The target was a transcriptional regulator from Pseudomonadota, possibly a single domain of it.

Target sequence: MQIKPIRTVADNEAALKRIEQLFDAEPNTLEGDELEVLLTLVSAFEDAHFPIEAPDPIAAIQFRMEQ

Starting antibody Fv, with heavy (HC) and light (LC) chains each numbered sequentially: VH: QVQLVQSGAEVKKPGSSVKVSCKASGGTRRMRAYGWVRQAPGQGLEWVGSVISMFDATNYARKFQGRVTITADKSSNIAYMELTSLRFEDTAVYYCARPKPKIFSLRLAFLPTYMDVWGQGTTVTVSS VL: QSALTQPPSASGSPGQSVTISCTGTYNDVGYFEYLSWYQQHAGKVPKLMIFEVSKRPSGVPDRFSGSKSGNTASLTVSGLQAEDEADYYCSSAGGSGDNLVFGGGTKLTVL

Here is the predicted structure of the unmutated complex.
């Protein structure tokens, strides 16, 4: 497993896409470990860049997709 | 192969509550999300809501907002749907299912997009 | 009332093709790619047939195909067989206030 930092929004979007692919990965496997690492990295990036959570999940998704 | 096994049929009075369980078993994969769909007798499928258990993120259809609570135990692969203030029109088969989410951010909403595995259904009958 | 409109019934003879429509708003169908189709035989649980407009899960025959044009998605069943007689539901995610919605369903009859 090669660890890459998340520095940009594009890096974060790629990490989210990989998280989706790994979503059902078994814990304590190579894929499960990768998922845990990516969740940590994306969480840190989002905490630094999106400190205010949206109150309505559907509205937040539509807003993101219109950007 | 993941299988979803739900709790048994329930008969409830109007105004009461029901809590249906859904246990994931079989296969090597851990369930991290559960969706719930209901079907009244002779009618179509209706979305109730979902939970992504790793984030405790829930999503409820507006029709059920305030009456439904969906939870999941991250360690046991069991999810629950509780519906309160039951009415005669809540009589339905309640299905749990495995959604495949699209994730736009971990802090914002996920989007359940399709369900590839379905439980056997739990019949809930609301009668006097 | 469903946000996704399907014809209540459709029919065809064995060997023919039948197309079932699912019409919604731009956000429900036209813009997002999160449209799915489910098959439900009488008394049985729903089964995923198509996801992401046109993709088939493993084990679903290629005579089931999905497409969309504008705000209308279509499920086409070619080489119609007796066992295809069932209810069919479309679903869409991301376009409504409910995250995910189902169409009203279409009863497919094999003549």
């Amino acid at each position: 497993m090669q660890i890459k930092p998340i520095r940009t929004v594009a890096d974060n979007e790629a990490a989210l896409k990989r998280i989706e692919q790994l979503f059902d990965a078994e814990p304590n496997t190579l894929e499960g470990d990768e998922l845990e690492v990516l969740l940590t990295l994306v969480s840190a990036f989002e905490d630094a860049h999106f400190p205010i959570e949206a109150p309505d999940p559907i509205a937040a998704i539509q807003f993101r997709m219109e950007q | 192969q993941v299988q979803l096994v739900q709790s048994g049929a329930e008969v409830k009075k109007p105004g009461s509550s029901v809590k249906v369980s859904c246990k994931a078993s079989g296969g090597t994969r851990r369930m991290r999300a559960y969706g719930w769909v209901r079907q009244a007798p002779g009618q179509g499928l209706e979305w109730v809501g979902s939970v992504i258990s790793m984030f405790d993120a829930t999503n409820y259809a507006r029709k059920f907002q305030g009456r439904v609570t969906i939870t999941a135990d991250k360690s046991s692969n069991i999810a629950y749907m509780e519906l309160t203030s039951l009415r005669f029109e809540d009589t339905a088969v309640y299905y749990c299912a495995r959604p495949k989410p699209k994730i736009f951010s971990l802090r914002l909403a996920f989007l359940p997009t399709y369900m590839d595995v379905w439980g056997q259904g739990t019949t809930v009958t609301v009668s006097s | 009332q469903s946000a996704l409109t399907q014809p209540p019934s459709a029919s065809g003879s064995p060997g023919q093709s039948v197309t079932i429509s699912c019409t919604g708003t731009y956000n429900d169908v036209g813009y997002f790619e999160y449209l799915s189709w489910y098959q439900q035989h009488a008394g049985k649980v729903p089964k995923l047939m198509i996801f992401e407009v046109s993709k088939r899960p493993s084990g679903v025959p290629d005579r089931f195909s999905g497409s969309k044009s504008g705000n209308t998605a279509s499920l086409t069943v070619s080489g119609l067989q007796a066992e295809d007689e069932a209810d069919y539901y479309c679903s869409s995610a991301g376009g409504s206030g409910d995250n995910l919605v189902f169409g009203g369903g279409t009863k497919l009859t094999v003549l």

All structures and binding effects here were computed, and only experiments could confirm them.

## Variant 1

LC G94→R replaced a glycine whose backbone hydrogen-bonded to target Q62. Against the starting design, the first reference, it was predicted to be harmless and was not kept. The arginine lost that bond but lay against target I58, perhaps an even trade.

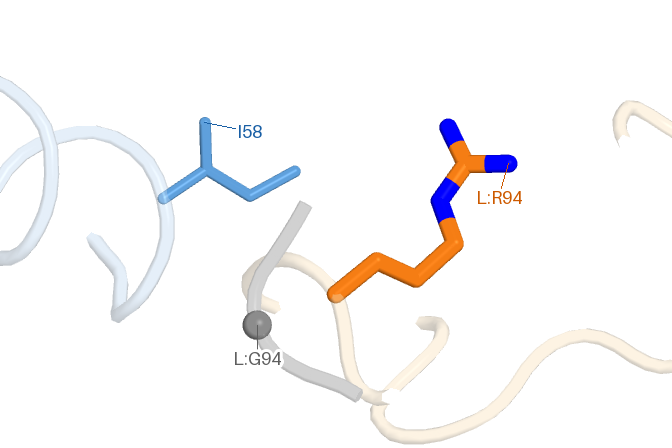
LC G94→R near target I58, with old side chains gray, new ones orange and target residues blue. Each close-up shows one of several predicted models, with close polar atoms joined by dashes; only those that persist from model to model count as bonds in the text.

## Variant 2

HC L106→N changed a CDR-H3 leucine that contacted target L16, L39, V42, S43 and E46. The predicted effect was harmful. Asparagine only grazed target E46 and F50, and the backbone hydrogen bond to E46 disappeared. A polar amide probably suited this largely hydrophobic patch poorly.

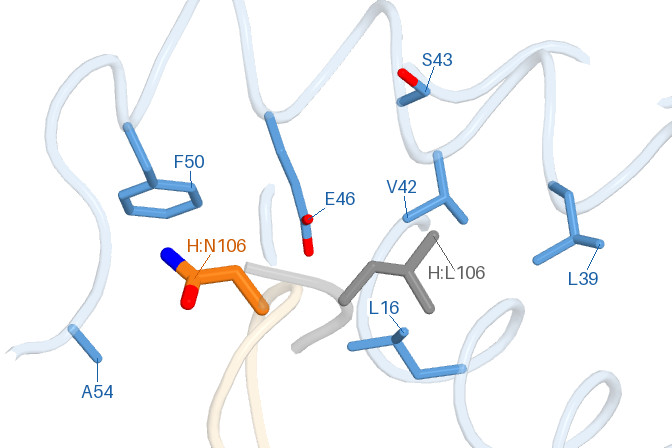
HC L106→N beside target L16, L39, V42 and E46.

## Variant 3

In HC K102→Y + HC F104→Y + HC S105→G + LC Y31→F, the lysine had paired with target E20, the phenylalanine had contacted I61 and M65, the serine had grazed L16 and E46, and the tyrosine had hydrogen-bonded to M65's backbone. The set was predicted to be very harmful. No reliable binding pose emerged, leaving the cause uncertain.

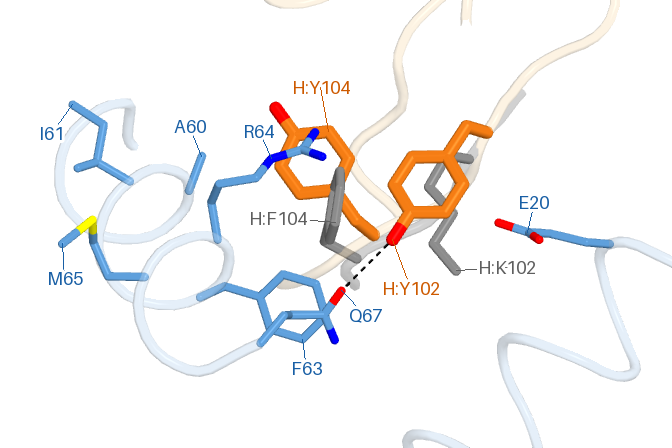
HC F104→Y and K102→Y with target E20, I61 and M65.

## Variant 4

HC K100→R + LC G30→R + LC Y31→L + LC G95→N altered a lysine paired with target D24, a glycine without steady contact, the tyrosine against target M65 and a glycine near target Q62. Predicted to be very helpful, this variant became the reference.

HC R100 kept the D24 salt bridge, while LC R30 lay against M65 and paired with target E66. LC L31 contacted target I58 and M65, and LC N95 brushed I58. The added charge pair and hydrophobic contact plausibly helped, although no substitution was isolated.

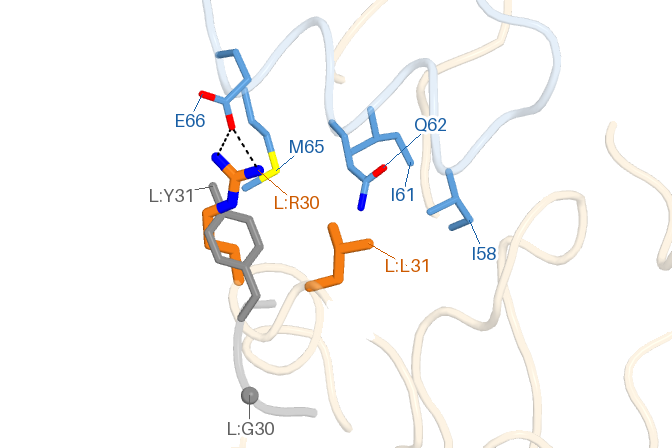
LC Y31→L and G30→R with target I58, M65 and E66.

## Variant 5

LC G94→M replaced a glycine that now only skimmed target I58. It was predicted to be harmful. Methionine found no steady partner, and HC L108 lost target D56 and P57. With other contacts gained elsewhere, the cause was unclear.

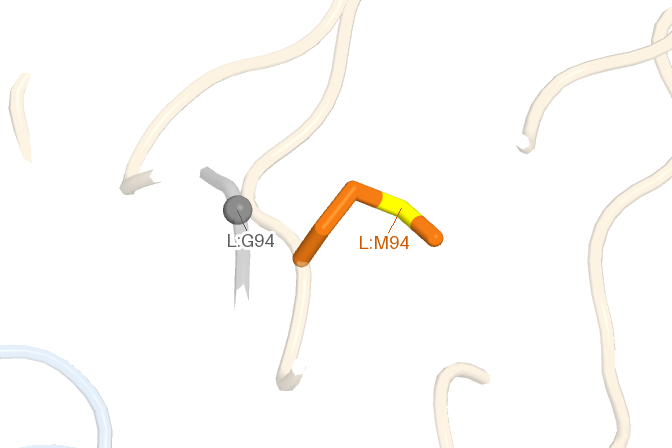
LC G94→M, with no target residue close enough to draw.

## Variant 6

HC I103→W enlarged a residue that rested against target E20 and F23 and hydrogen-bonded to E20 through its backbone. This was predicted to be harmful. Tryptophan kept those contacts, but HC M54 lost target L35 and HC L106 lost S43. The bulky ring may have disturbed nearby packing.

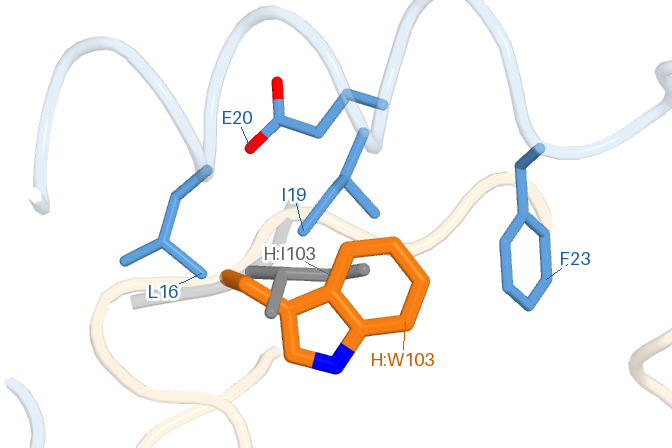
HC I103→W beside target E20 and F23.

## Variant 7

HC R29→N + HC F55→P + LC G94→R + LC N95→L changed residues in marginal contact with target E26, L39, I58 and I58, respectively. The combination was predicted to be harmless and was not adopted. HC N29 reached target D24 and LC L95 met I58, while the other new residues had no steady contact. These peripheral positions apparently tolerated change.

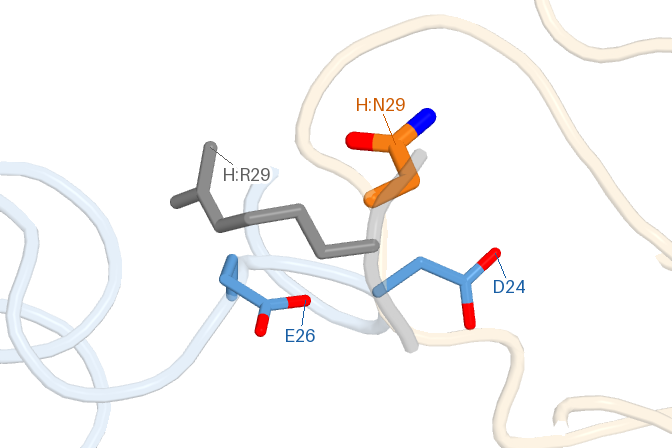
HC R29→N near target D24 and E26.

## Variant 8

HC R100→K + HC F104→L + LC R30→G + LC N95→G combined three reversions, at residues facing target D24, M65/E66 and I58, with shortening of the phenylalanine against target I61, R64 and M65. The prediction was strongly harmful. HC K100 retained the D24 bridge, but HC L104 missed M65 and neither glycine made steady contact. Losing the E66 bridge and some M65 coverage may have contributed.

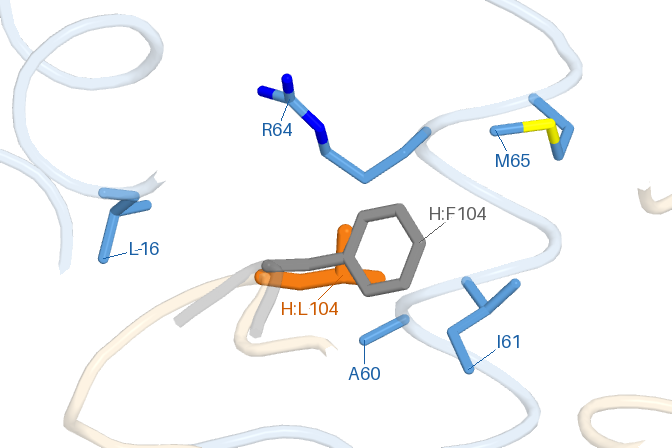
HC F104→L with target I61, R64 and M65.

## Variant 9

In HC P101→F + HC L106→H + LC L31→Y + LC G94→I, the old residues had contacted target F23, the L39/V42 patch, I58/M65 and, faintly, I58. Together the substitutions were predicted to be very harmful. HC F101 kept F23, LC Y31 exchanged M65 for I61, and LC I94 remained marginal. HC H106 retained only target S43, so the vacated hydrophobic patch was one likely cost.

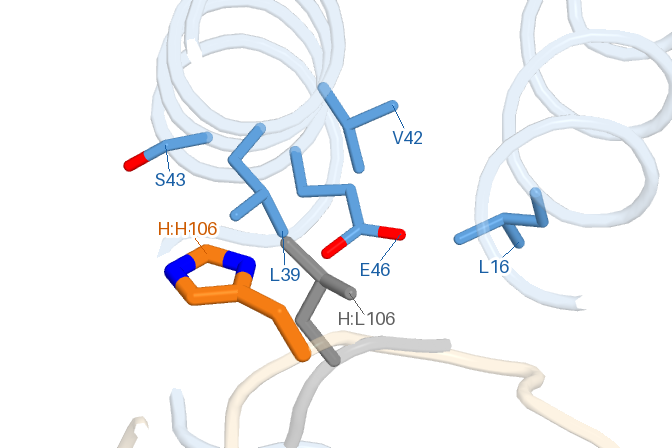
HC L106→H beside target L39, V42, S43 and E46.

## Variant 10

HC R29→Y + HC I103→T + HC R107→T + LC G97→S replaced residues near target E26, against E20/F23, salt-bridged to D47 and near D56/P57, respectively. A very harmful effect was predicted. HC Y29 reached target D24 and LC S97 stayed marginal. HC T103 lost F23, while HC T107 lost the bridge and hydrogen bonds to the target's E46 and F50 backbone. Both threonines were probably too short.

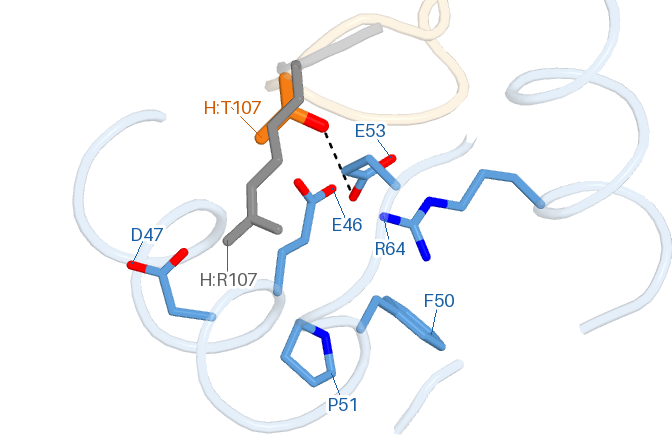
HC R107→T with target E46, D47 and F50.

## Variant 11

HC L108→R replaced a leucine lying against target E53, D56, P57 and A60. It was predicted to be very helpful and became the reference. Arginine hydrogen-bonded to the backbone of target E53 and A54 and lay along E53 and P55. HC S105 and LC G97 also gained hydrogen bonds, to target E53 and D56. This acidic loop, with its accessible backbone carbonyls, likely favored a long, positively charged donor.

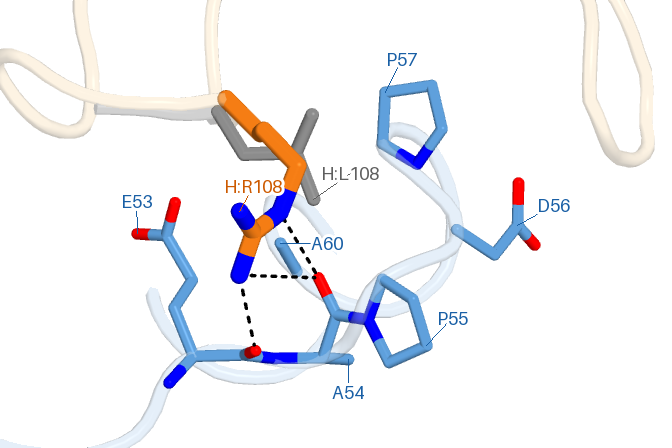
HC L108→R along target E53, A54, P55 and D56.

## Variant 12

HC R30→N + HC S105→N + HC R108→N + LC D98→W changed a contact with target P27, both residues hydrogen-bonded to target E53, and an aspartate near target I58. The variant was predicted to be strongly harmful. LC W98 engaged target P55, P57 and A60, but HC N108 contacted only A54 and the other asparagines made glancing contact. The lost E53 bonds may have outweighed the tryptophan's gains.

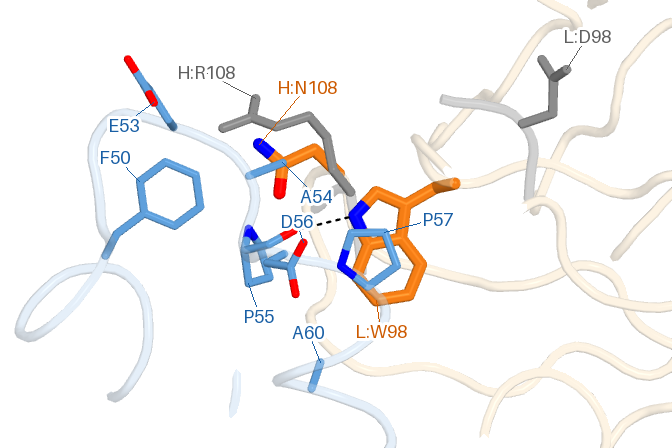
HC R108→N and LC D98→W with target E53, A54, P55 and P57.

## Variant 13

HC R100→Y replaced the arginine paired with target D24. On its own, it was predicted to be very harmful. Tyrosine hydrogen-bonded to target E20 instead, while HC R32 and M54 lost target L35 and HC A33 lost F23. Because both lysine and arginine had bridged to D24, positive charge appeared important here.

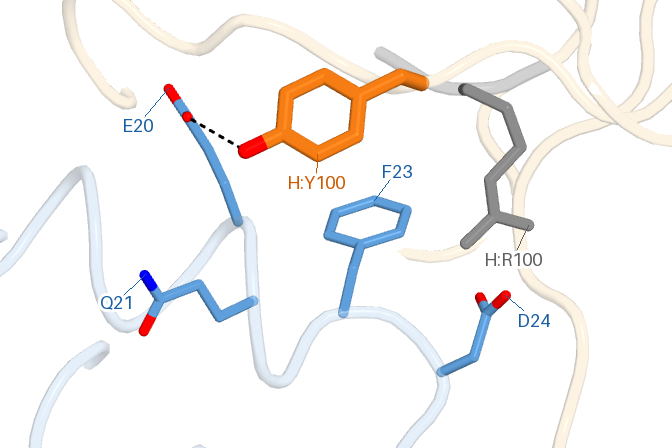
HC R100→Y near target E20, F23 and D24.

## Variant 14

In HC R29→Q + HC F55→L + HC L106→N + LC S96→L, the arginine had engaged target D24 and E31, the leucine had filled the L39/V42 patch, and the others had grazed L39 and D56/I58. The predicted result was very harmful. HC Q29 lost steady contact, HC L55 stayed marginal and LC L96 met target I58. HC N106 kept only target E46 and, given variant 2, probably contributed to the decline.

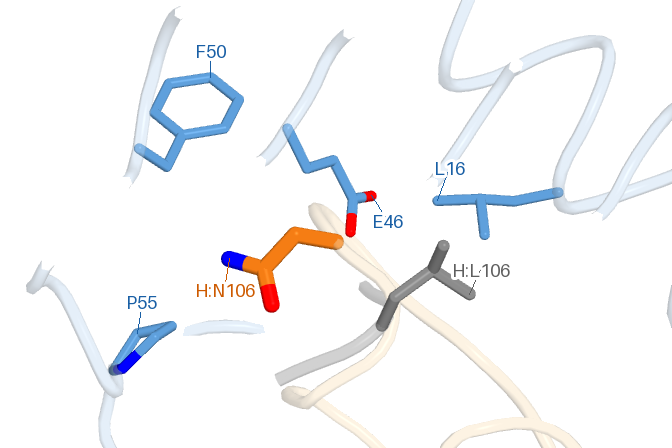
HC L106→N with target L16, E46 and F50.

## Variant 15

HC T28→N + HC R32→D + HC R108→L + LC S96→G altered a threonine near target E26, arginines bonded to the target backbone at F23/A25 and E53/A54, and a serine near target D56/I58. This was predicted to be highly harmful. HC N28 stayed marginal and LC G96 gained a backbone bond to I58, but both arginines' hydrogen bonds vanished. The reversion undid variant 11's gain, and HC D32 may have been repelled by nearby acidic target residues.

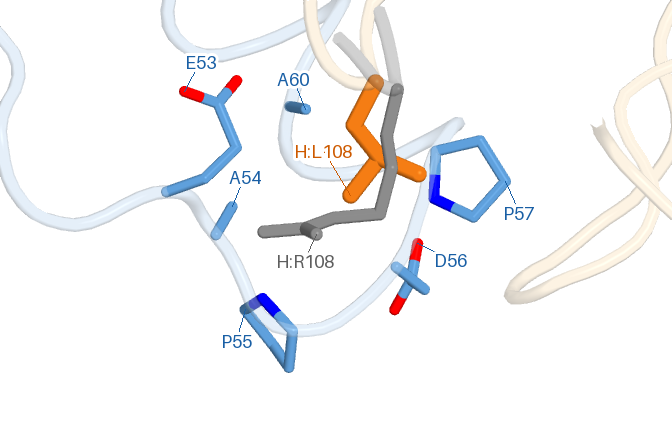
HC R108→L along target E53, D56, P57 and A60.

## Final design and target preferences

Variant 11 was the best overall, carrying HC K100→R + HC L108→R + LC G30→R + LC Y31→L + LC G95→N. Its interface was modelled with confidence, and it was predicted to bind far better than the starting design.

Final sequence: VH: QVQLVQSGAEVKKPGSSVKVSCKASGGTRRMRAYGWVRQAPGQGLEWVGSVISMFDATNYARKFQGRVTITADKSSNIAYMELTSLRFEDTAVYYCARPRPKIFSLRRAFLPTYMDVWGQGTTVTVSS VL: QSALTQPPSASGSPGQSVTISCTGTYNDVRLFEYLSWYQQHAGKVPKLMIFEVSKRPSGVPDRFSGSKSGNTASLTVSGLQAEDEADYYCSSAGNSGDNLVFGGGTKLTVL

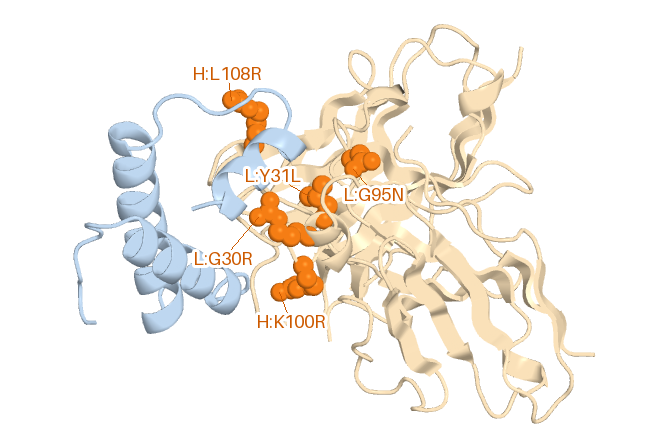
The final complex, with the target pale blue, the binder pale orange and substituted side chains as orange spheres.

The predictions favored an interface centered on CDR-H3, with basic side chains facing the target's acidic regions. Single substitutions supported a positive charge at HC 100 for target D24 and arginine at HC 108 for the E53–P55 loop. HC R32, K102 and R107 and LC R30 fitted this pattern, but were changed only in combinations.

The target's hydrophobic surfaces favored nonpolar residues of suitable size: leucine at HC 106 for L39 and V42, isoleucine at HC 103 for F23 and, less certainly, phenylalanine at HC 104 for I61 and M65. The predictions argued against polar residues at HC 106, tryptophan at HC 103, methionine at LC 94, and removing the charge at HC 100 or 108.